User: What surface of the target does this minibinder cover? The target is a type 1 glutamine amidotransferase-like domain-containing protein from Oscillospiraceae.

Target sequence: MKRLLLTSAGFENPVIRDSFLRLLGKSPEKAKALFIPTAAVNDGARVMLPKCRNDLLSAGILPEHIEAFDLDRPMDAQELSGYDTVYFCGGDTAHLLSRVRGSGFAEVLDRALERGLLYVGVSAGSIICARNLPGHLDYLPHRLEVHCEKGSPPGPLGEETVRLTNAQAICIEGGRSELIE

Starting binder sequence: MEEEQVRELERLILNSPNAVFFFFHFTEPDSKGRRVRKYYVAVIDENGDAYLVEVDREDYKRLRRLWRRAFRR

Computed backbone of the complex, before any changes:
């Protein structure tokens, strides 16, 4: 069963961090995270990478268990199987999607999600799962807007375009999706 | 200069226990289109101010080792 946590701004809201811990399903000090900074193509996005990394630390994942991977080589299923969660940072959405597809990561990722890897997306990392761009990963059957001043209602998703404030996220468990805040 | 930025990073590592650091590198095109590995240190200091510094590979390794010893994180 695939599990995804699609956020606008990561774990600023503790409800989102608690959902991450529930979905992770193991003690965070025993978890390994694959941290994907690839979307951060400009200085404005890159300077915020410590904030993204701090989401995982604040959830209790040990710093030595967080590994950065820039989608700059193929990663096979055996290497990916060593991780409990993958965390995609924000930045340039089209660039990120192109790198996920072009590196062959999309196929390995899809199989890993089926086996229990937890997907976490922030901003661009959430949008690549949605219907916004051609070649999207097809995990959310909606269009997605992030950093919204006014968000969609919490609970079941009913709108063609789901809008997230920075305090909201979408929790996906198998075929069920729920907006949380 | 770059040396001044590296010295400031050292001061932050040693004197700012609540600052958040991230050490990373990307492979990027240079001005002539050649793919080169560039090394970065990003920090959010105790006031919430964010800094990004490009460093050479040797400074990257040295600063990362210093950071690991200073914070145990």
């Amino acid at each position: 069963m695939k599990r995804l946590l699609l956020t606008s701004a990561g774990f600023e809201n503790p409800v989102i961090r608690d959902s991450f811990l529930r979905l992770l399903g193991k003690s965070p000090e025993k978890a390994k995270a694959l941290f994907i900074p690839t979307a951060a193509v400009n200085d404005g996005a890159r300077v915020m990478l410590p904030k993204c990394r701090n989401d995982l630390l604040s959830a209790g994942i040990l710093p030595e268990h967080i590994e950065a991977f820039d989608l700059d080589r193929p990663m096979d299923a055996q290497e990916l199987s060593g991780y409990d969660t993958v965390y995609f940072c924000g930045g340039d959405t089209a660039h990120l999607l192109s790198r996920v597809r072009g590196s062959g990561f999309a196929e390995v990722l899809d199989r890993a999600l089926e086996r229990g890897l937890l997907y976490v997306g922030v901003s661009a990392g959430s949008i690549i799962c949605a219907r916004n761009l051609p070649g999207h990963l097809d995990y959310l059957p909606h269009r997605l807007e992030v950093h919204c001043e006014k968000g969609s209602p919490p609970g079941p998703l009913g709108e063609e375009t789901v809008r997230l404030t920075n305090a909201q996220a979408i929790c996906i468990e198998g075929g069920r999706s729920e907006l949380i805040e | 200069m770059e040396e001044e930025q590296v010295r400031e990073l050292e001061r932050l590592i040693l004197n700012s226990p609540n600052a958040v650091f991230f050490f990373f590198h990307f492979t990027e095109p240079d001005s002539k289109g050649r793919r080169v590995r560039k090394y970065y240190v990003a920090v959010i200091d105790e006031n919430g101010d964010a800094y990004l510094v490009e460093v050479d590979r040797e400074d990257y390794k040295r600063l990362r080792r210093l950071w690991r010893r200073a914070f145990r994180r």

Expert: It covers a helical stretch from Asp43 to Asn54 and nearby loops. Three binder strands lie across the target's nonpolar Val47, Leu49 and Pro50, with charged Arg46 and Arg53 alongside. Structures and outcomes here come from a prediction model, and nothing is measured in a lab. Each design is compared with the baseline, the best design so far.

User: What does mutating the binder's Val20 to Arg do?

Expert: Computed binding goes down. Val20, on the first strand, rests against the target's Pro50 and Asn54, whereas the Arg design has no reliable placement. A long, charged side chain probably suits that spot poorly.

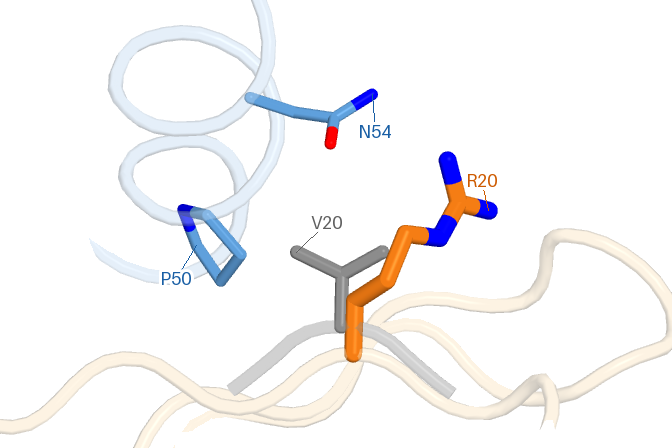
Val20 to Arg overlaid on the baseline pose near Pro50 and Asn54, with the old side chain gray, the new one orange and target residues blue. Each close-up shows one of several predicted models, with close polar atoms joined by dashes; the description keeps to bonds found in a majority of the models.

User: And Ala42 to Tyr, on the second strand?

Expert: This design is predicted to bind more weakly. Ala42 sits against the target's Pro50, and with Tyr the model cannot settle on a pose. There may be no room for a ring.

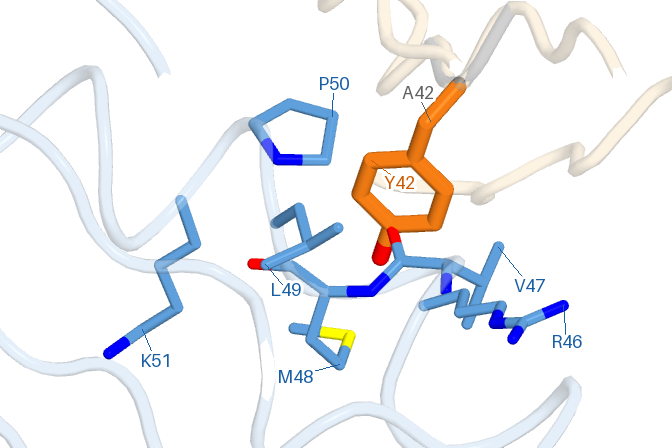
Ala42 to Tyr overlaid on the baseline pose, beside target residues Arg46 through Lys51.

User: What about Leu52 to Met, on the third strand?

Expert: Predicted binding weakens. Leu52 lies against the target's Asp43, Arg46 and Val47, and Met leaves the docking uncertain. Both are hydrophobic, so Leu's branched shape may matter.

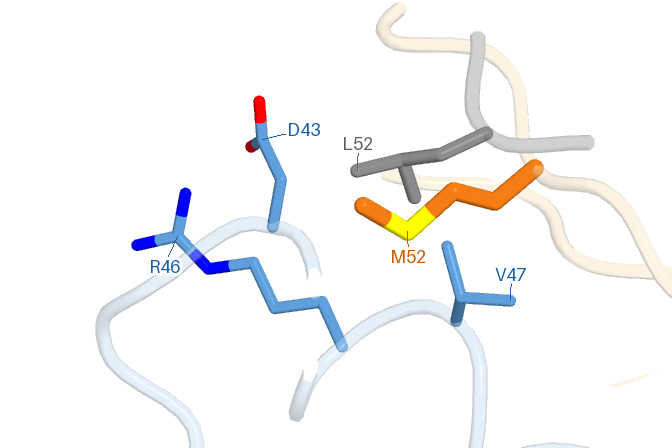
Leu52 to Met, with the target's Asp43, Arg46 and Val47.

User: How does Trp67 to Tyr fare, in the second helix?

Expert: Computed binding goes up sharply, and this design becomes the baseline. Both rings only graze the target's Arg53, so the contacts do not explain the gain.

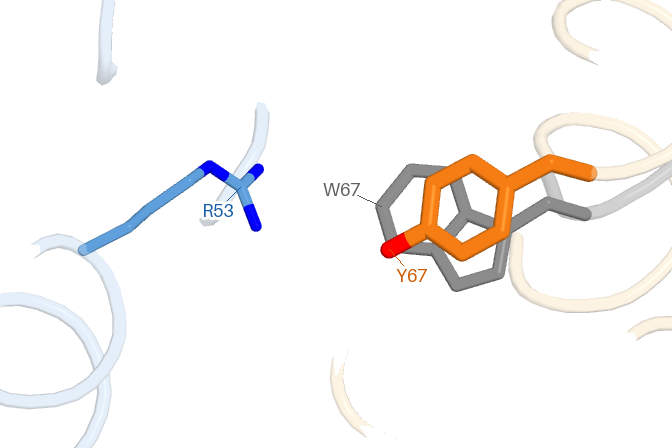
Trp67 to Tyr, with the target's Arg53.

User: What happens with Val20 to Leu?

Expert: The design is predicted to bind more tightly, so Leu20 joins Tyr67 in the baseline. Like Val, it touches the target's Pro50 and Asn54. Its extra carbon may fill that space better without adding charge.

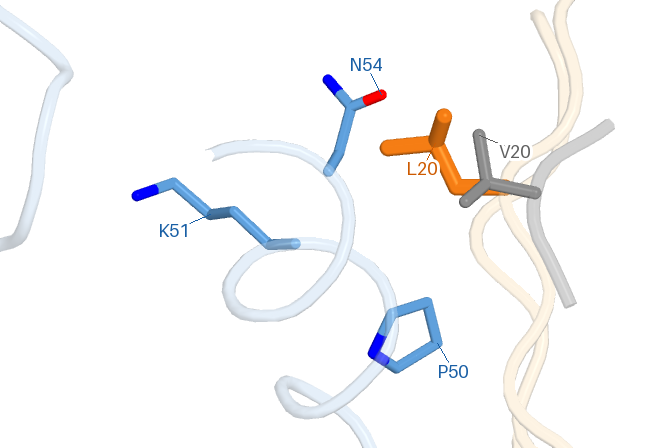
Val20 to Leu, with the target's Pro50, Lys51 and Asn54.

User: And Phe24 to Tyr, on the first strand?

Expert: Computed binding drops. Either ring lies against the target's Arg46 and Leu49. The added hydroxyl gains no hydrogen bond to the target, and may be costly to bury there.

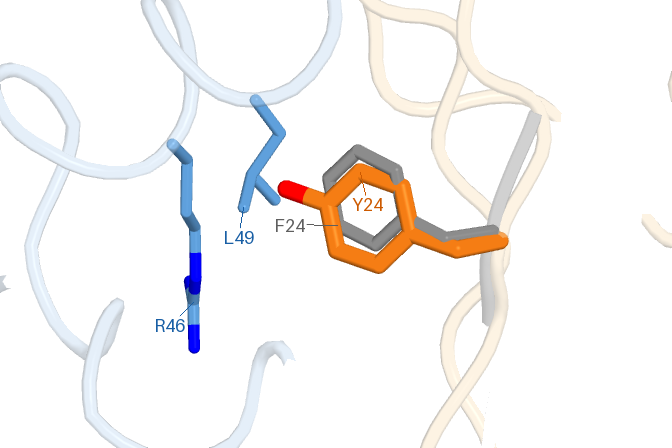
Phe24 to Tyr, with the target's Arg46 and Leu49.

User: What about Asp49 to Asn, on the binder's third strand?

Expert: It is predicted to bind much more weakly. Asp49 has no lasting contact with the target, yet the Asn design lacks a dependable pose. The contacts leave this unexplained, though the charge might support the binder's own fold.

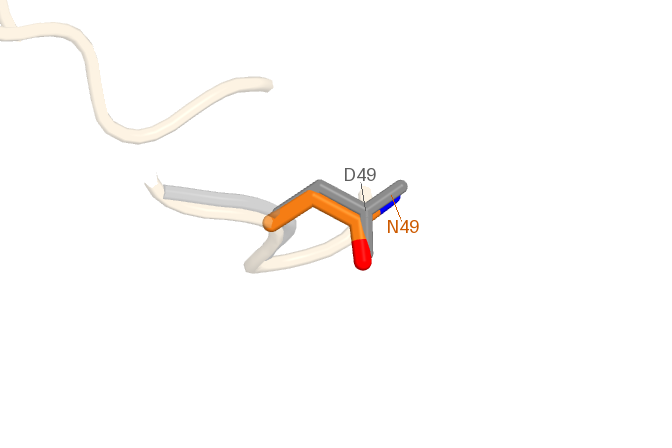
Asp49 to Asn overlaid on the baseline pose, with no target residue close enough to draw.

User: How does Leu52 to Met do on the current baseline?

Expert: Computed binding falls steeply. Met keeps Leu's contacts with the target's Asp43, Arg46 and Val47, but the binder shifts and its Phe26 loses touch with the target's Pro37. Leu may help hold the sheet in position.

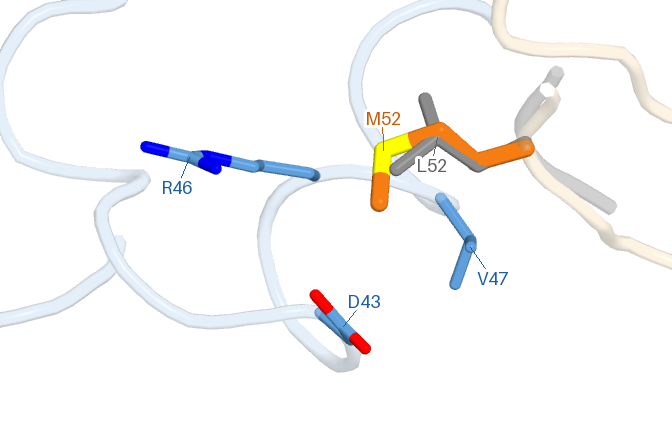
Leu52 to Met, beside the target's Asp43, Arg46 and Val47.

User: And Leu20 to Phe?

Expert: Much weaker binding is predicted. Phe reaches the same target residues, Pro50 and Asn54, so no lost contact accounts for it. Given Val, Leu and Arg, the site seems to prefer a medium-sized aliphatic side chain.

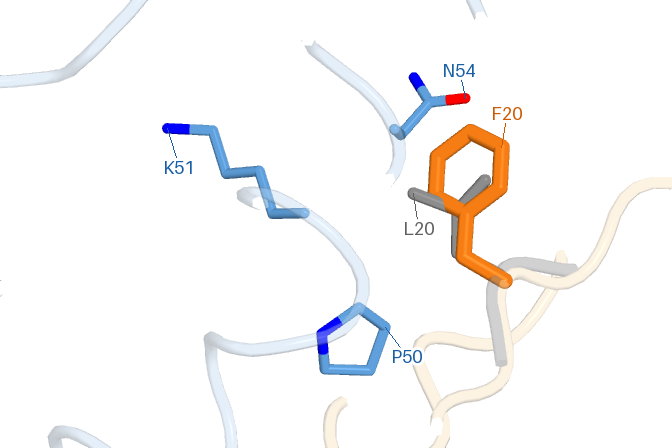
Leu20 to Phe, with the target's Pro50, Lys51 and Asn54.

User: What does Phe22 to Trp do, on the first strand?

Expert: Computed binding goes far down. Phe22 nestles among the target's Phe35, Leu49, Pro50, Arg53 and Ala68, while the Trp design finds no convincing pose. The double ring is probably too large.

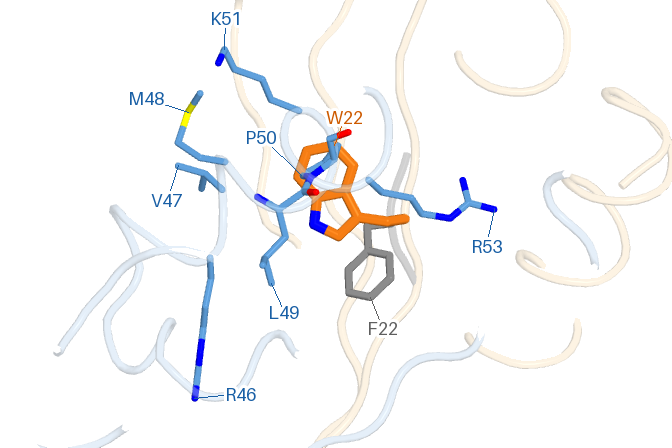
Phe22 to Trp overlaid on the baseline pose, near the target's Leu49, Pro50 and Arg53.

User: How about Ala42 to Met?

Expert: This design is predicted to bind far more weakly. Ala's contact with the target's Pro50 gives way to uncertain docking. Even a flexible hydrophobic chain seems too big here.

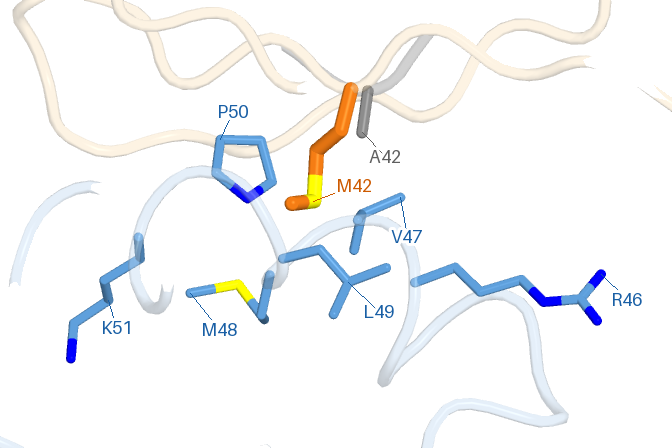
Ala42 to Met overlaid on the baseline pose, beside target residues Arg46 through Lys51.

User: And Phe24 to Asp?

Expert: Predicted binding weakens greatly. Asp could in principle pair with the target's Arg46, but no reliable pose emerges. It removes the ring covering Arg46 and Leu49, and would likely bury a charge.

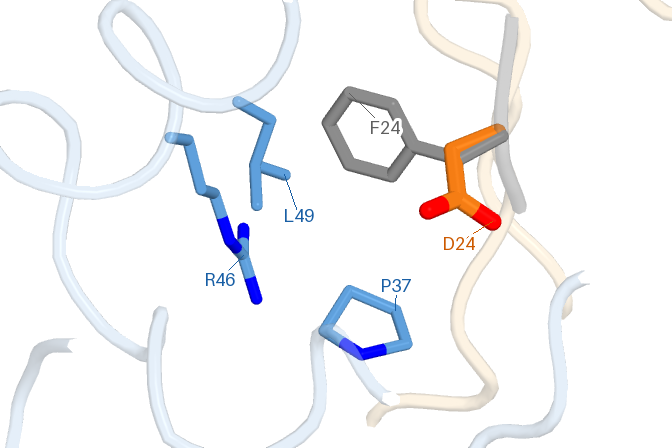
Phe24 to Asp overlaid on the baseline pose, near the target's Pro37, Arg46 and Leu49.

User: What about Ala42 to Asp?

Expert: Computed binding declines sharply. Asp still touches the target's Pro50 and adds a salt bridge to Arg53, but in a different pose. As with Tyr and Met, the original arrangement apparently cannot accommodate a larger residue, and a new salt bridge need not compensate.

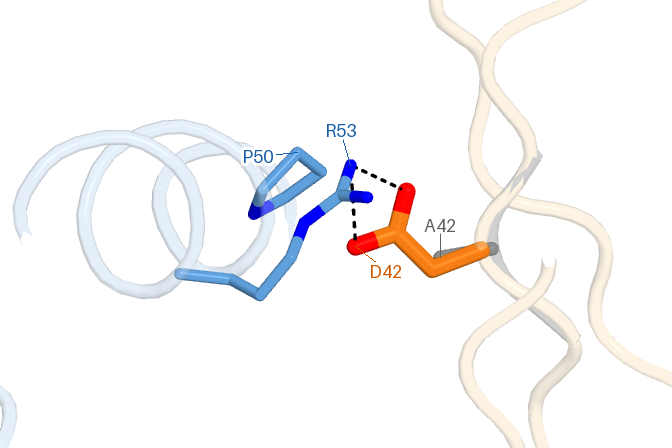
Ala42 to Asp, with the earlier binder overlaid on the new pose near the target's Pro50 and Arg53.

User: What happens with Phe24 to Asn?

Expert: It is predicted to bind much more weakly, and its placement is unresolved. Asn is neutral, so charge alone cannot explain the Asp result. Both probably miss Phe's broad nonpolar contact with the target's Arg46 and Leu49.

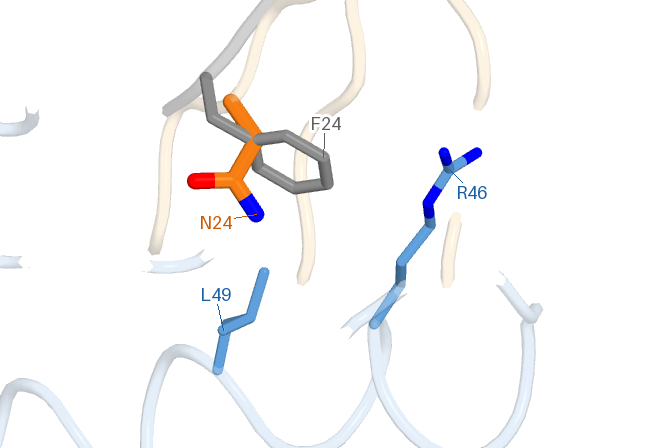
Phe24 to Asn overlaid on the baseline pose, near the target's Arg46 and Leu49.

User: And Phe22 to Ala?

Expert: Computed binding rises greatly, making this the new baseline. Ala keeps the target's Leu49, Pro50 and Arg53 but gives up Phe35 and Ala68. Elsewhere, the binder's Leu20 reaches Lys51, its His25 meets Ala68, and its Phe21 backbone hydrogen-bonds to Arg53. Removing the ring plausibly lets the whole strand settle closer.

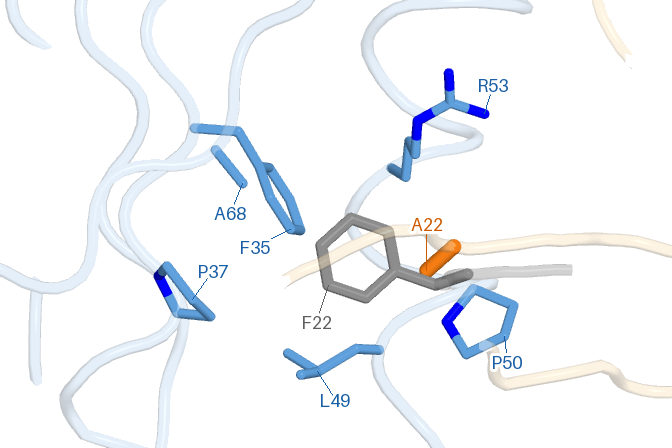
Phe22 to Ala, with the target's Phe35, Leu49, Pro50, Arg53 and Ala68.

User: What about its neighbor, Phe21 to Asp?

Expert: The design is predicted to bind far more weakly. Phe21 bonds to the target's Arg53 through its backbone, which Asp could also do, yet no trustworthy pose appears. The ring may steady the strand, and Asp is a poor strand former.

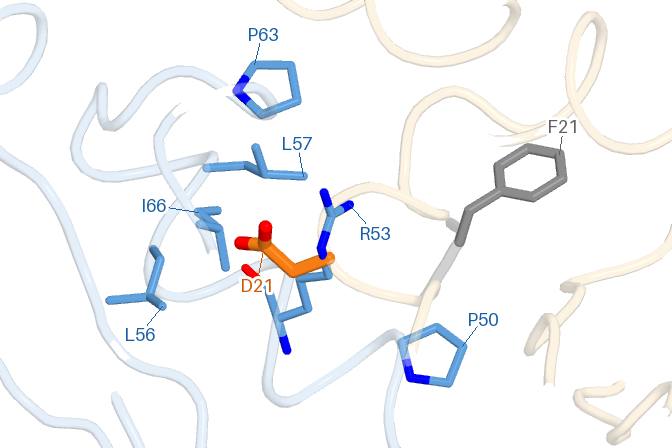
Phe21 to Asp overlaid on the baseline pose, near the target's Arg53, Leu57 and Pro63.

User: How does Ala22 to Pro fare?

Expert: Computed binding plunges. Ala fits against the target's Leu49, Pro50 and Arg53, but the Pro design cannot be placed with confidence. Although small, Pro lacks a backbone NH and probably distorts the strand.

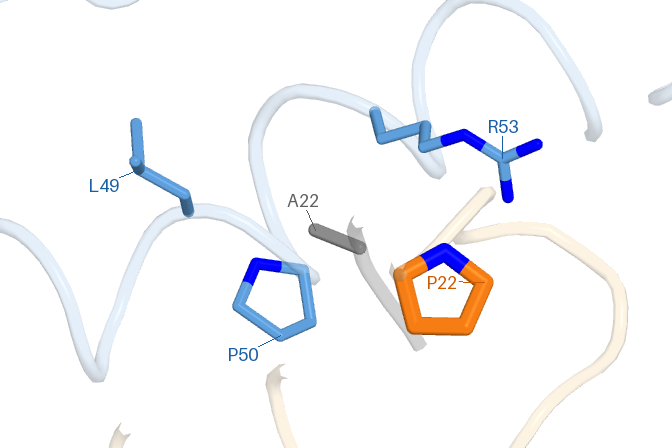
Ala22 to Pro overlaid on the baseline pose, near the target's Leu49, Pro50 and Arg53.

User: And Phe24 to Asn, with Ala22 in place?

Expert: Again, much weaker binding is predicted. Phe24 now contacts the target's Pro37 as well as Arg46 and Leu49, and Asn leaves the pose undetermined. The ring seems necessary on either baseline.

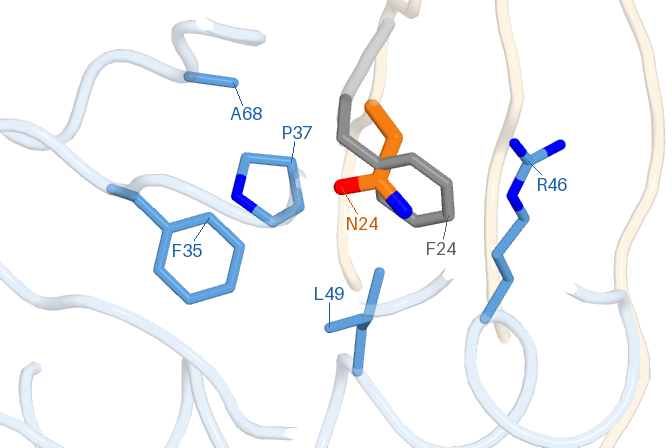
Phe24 to Asn overlaid on the baseline pose, near the target's Pro37, Arg46 and Leu49.

User: Which design is best overall?

Expert: The one combining Trp67 to Tyr, Val20 to Leu and Phe22 to Ala. It is predicted to bind much more tightly than the start, with a confidently modelled interface.

Final binder sequence: MEEEQVRELERLILNSPNALFAFFHFTEPDSKGRRVRKYYVAVIDENGDAYLVEVDREDYKRLRRLYRRAFRR

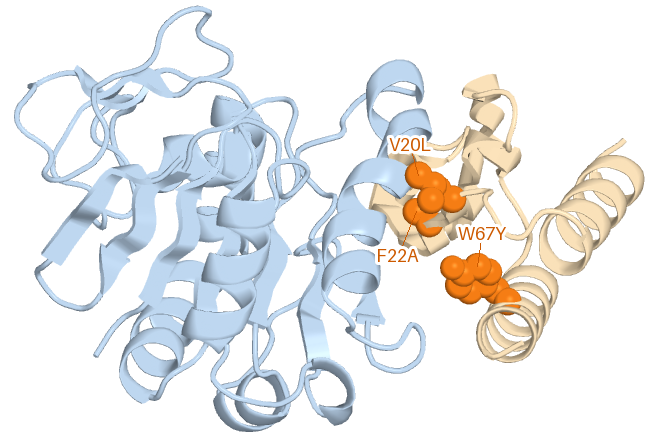
The final complex, with the target pale blue, the binder pale orange and side chains changed from the start as orange spheres.

User: What does this target want from a binder?

Expert: The predictions favor a sheet fitted closely over the target's helix. Around the target's Pro50, that means small Ala at binder positions 22 and 42, and aliphatic Leu at 20. They favor Phe24 against the target's Pro37, Arg46 and Leu49, and branched Leu52 against Asp43, Arg46 and Val47. They also favor keeping Phe21 and Asp49, and Tyr at 67, which ends up against the target's Pro63.

Other modelled contacts go untested by mutation. The binder's Phe26, Ile44 and Phe71 add packing, while Glu28 pairs with the target's Arg46, Arg37 with Asp72, and the second helix's arginines with Glu64 and Glu67.

The predictions disfavor bulk at binder positions 22 and 42, Pro at 22, Arg or Phe at 20, polar groups at 24, and Met at 52. In the center, a close nonpolar fit appears to count for more than added size or charge.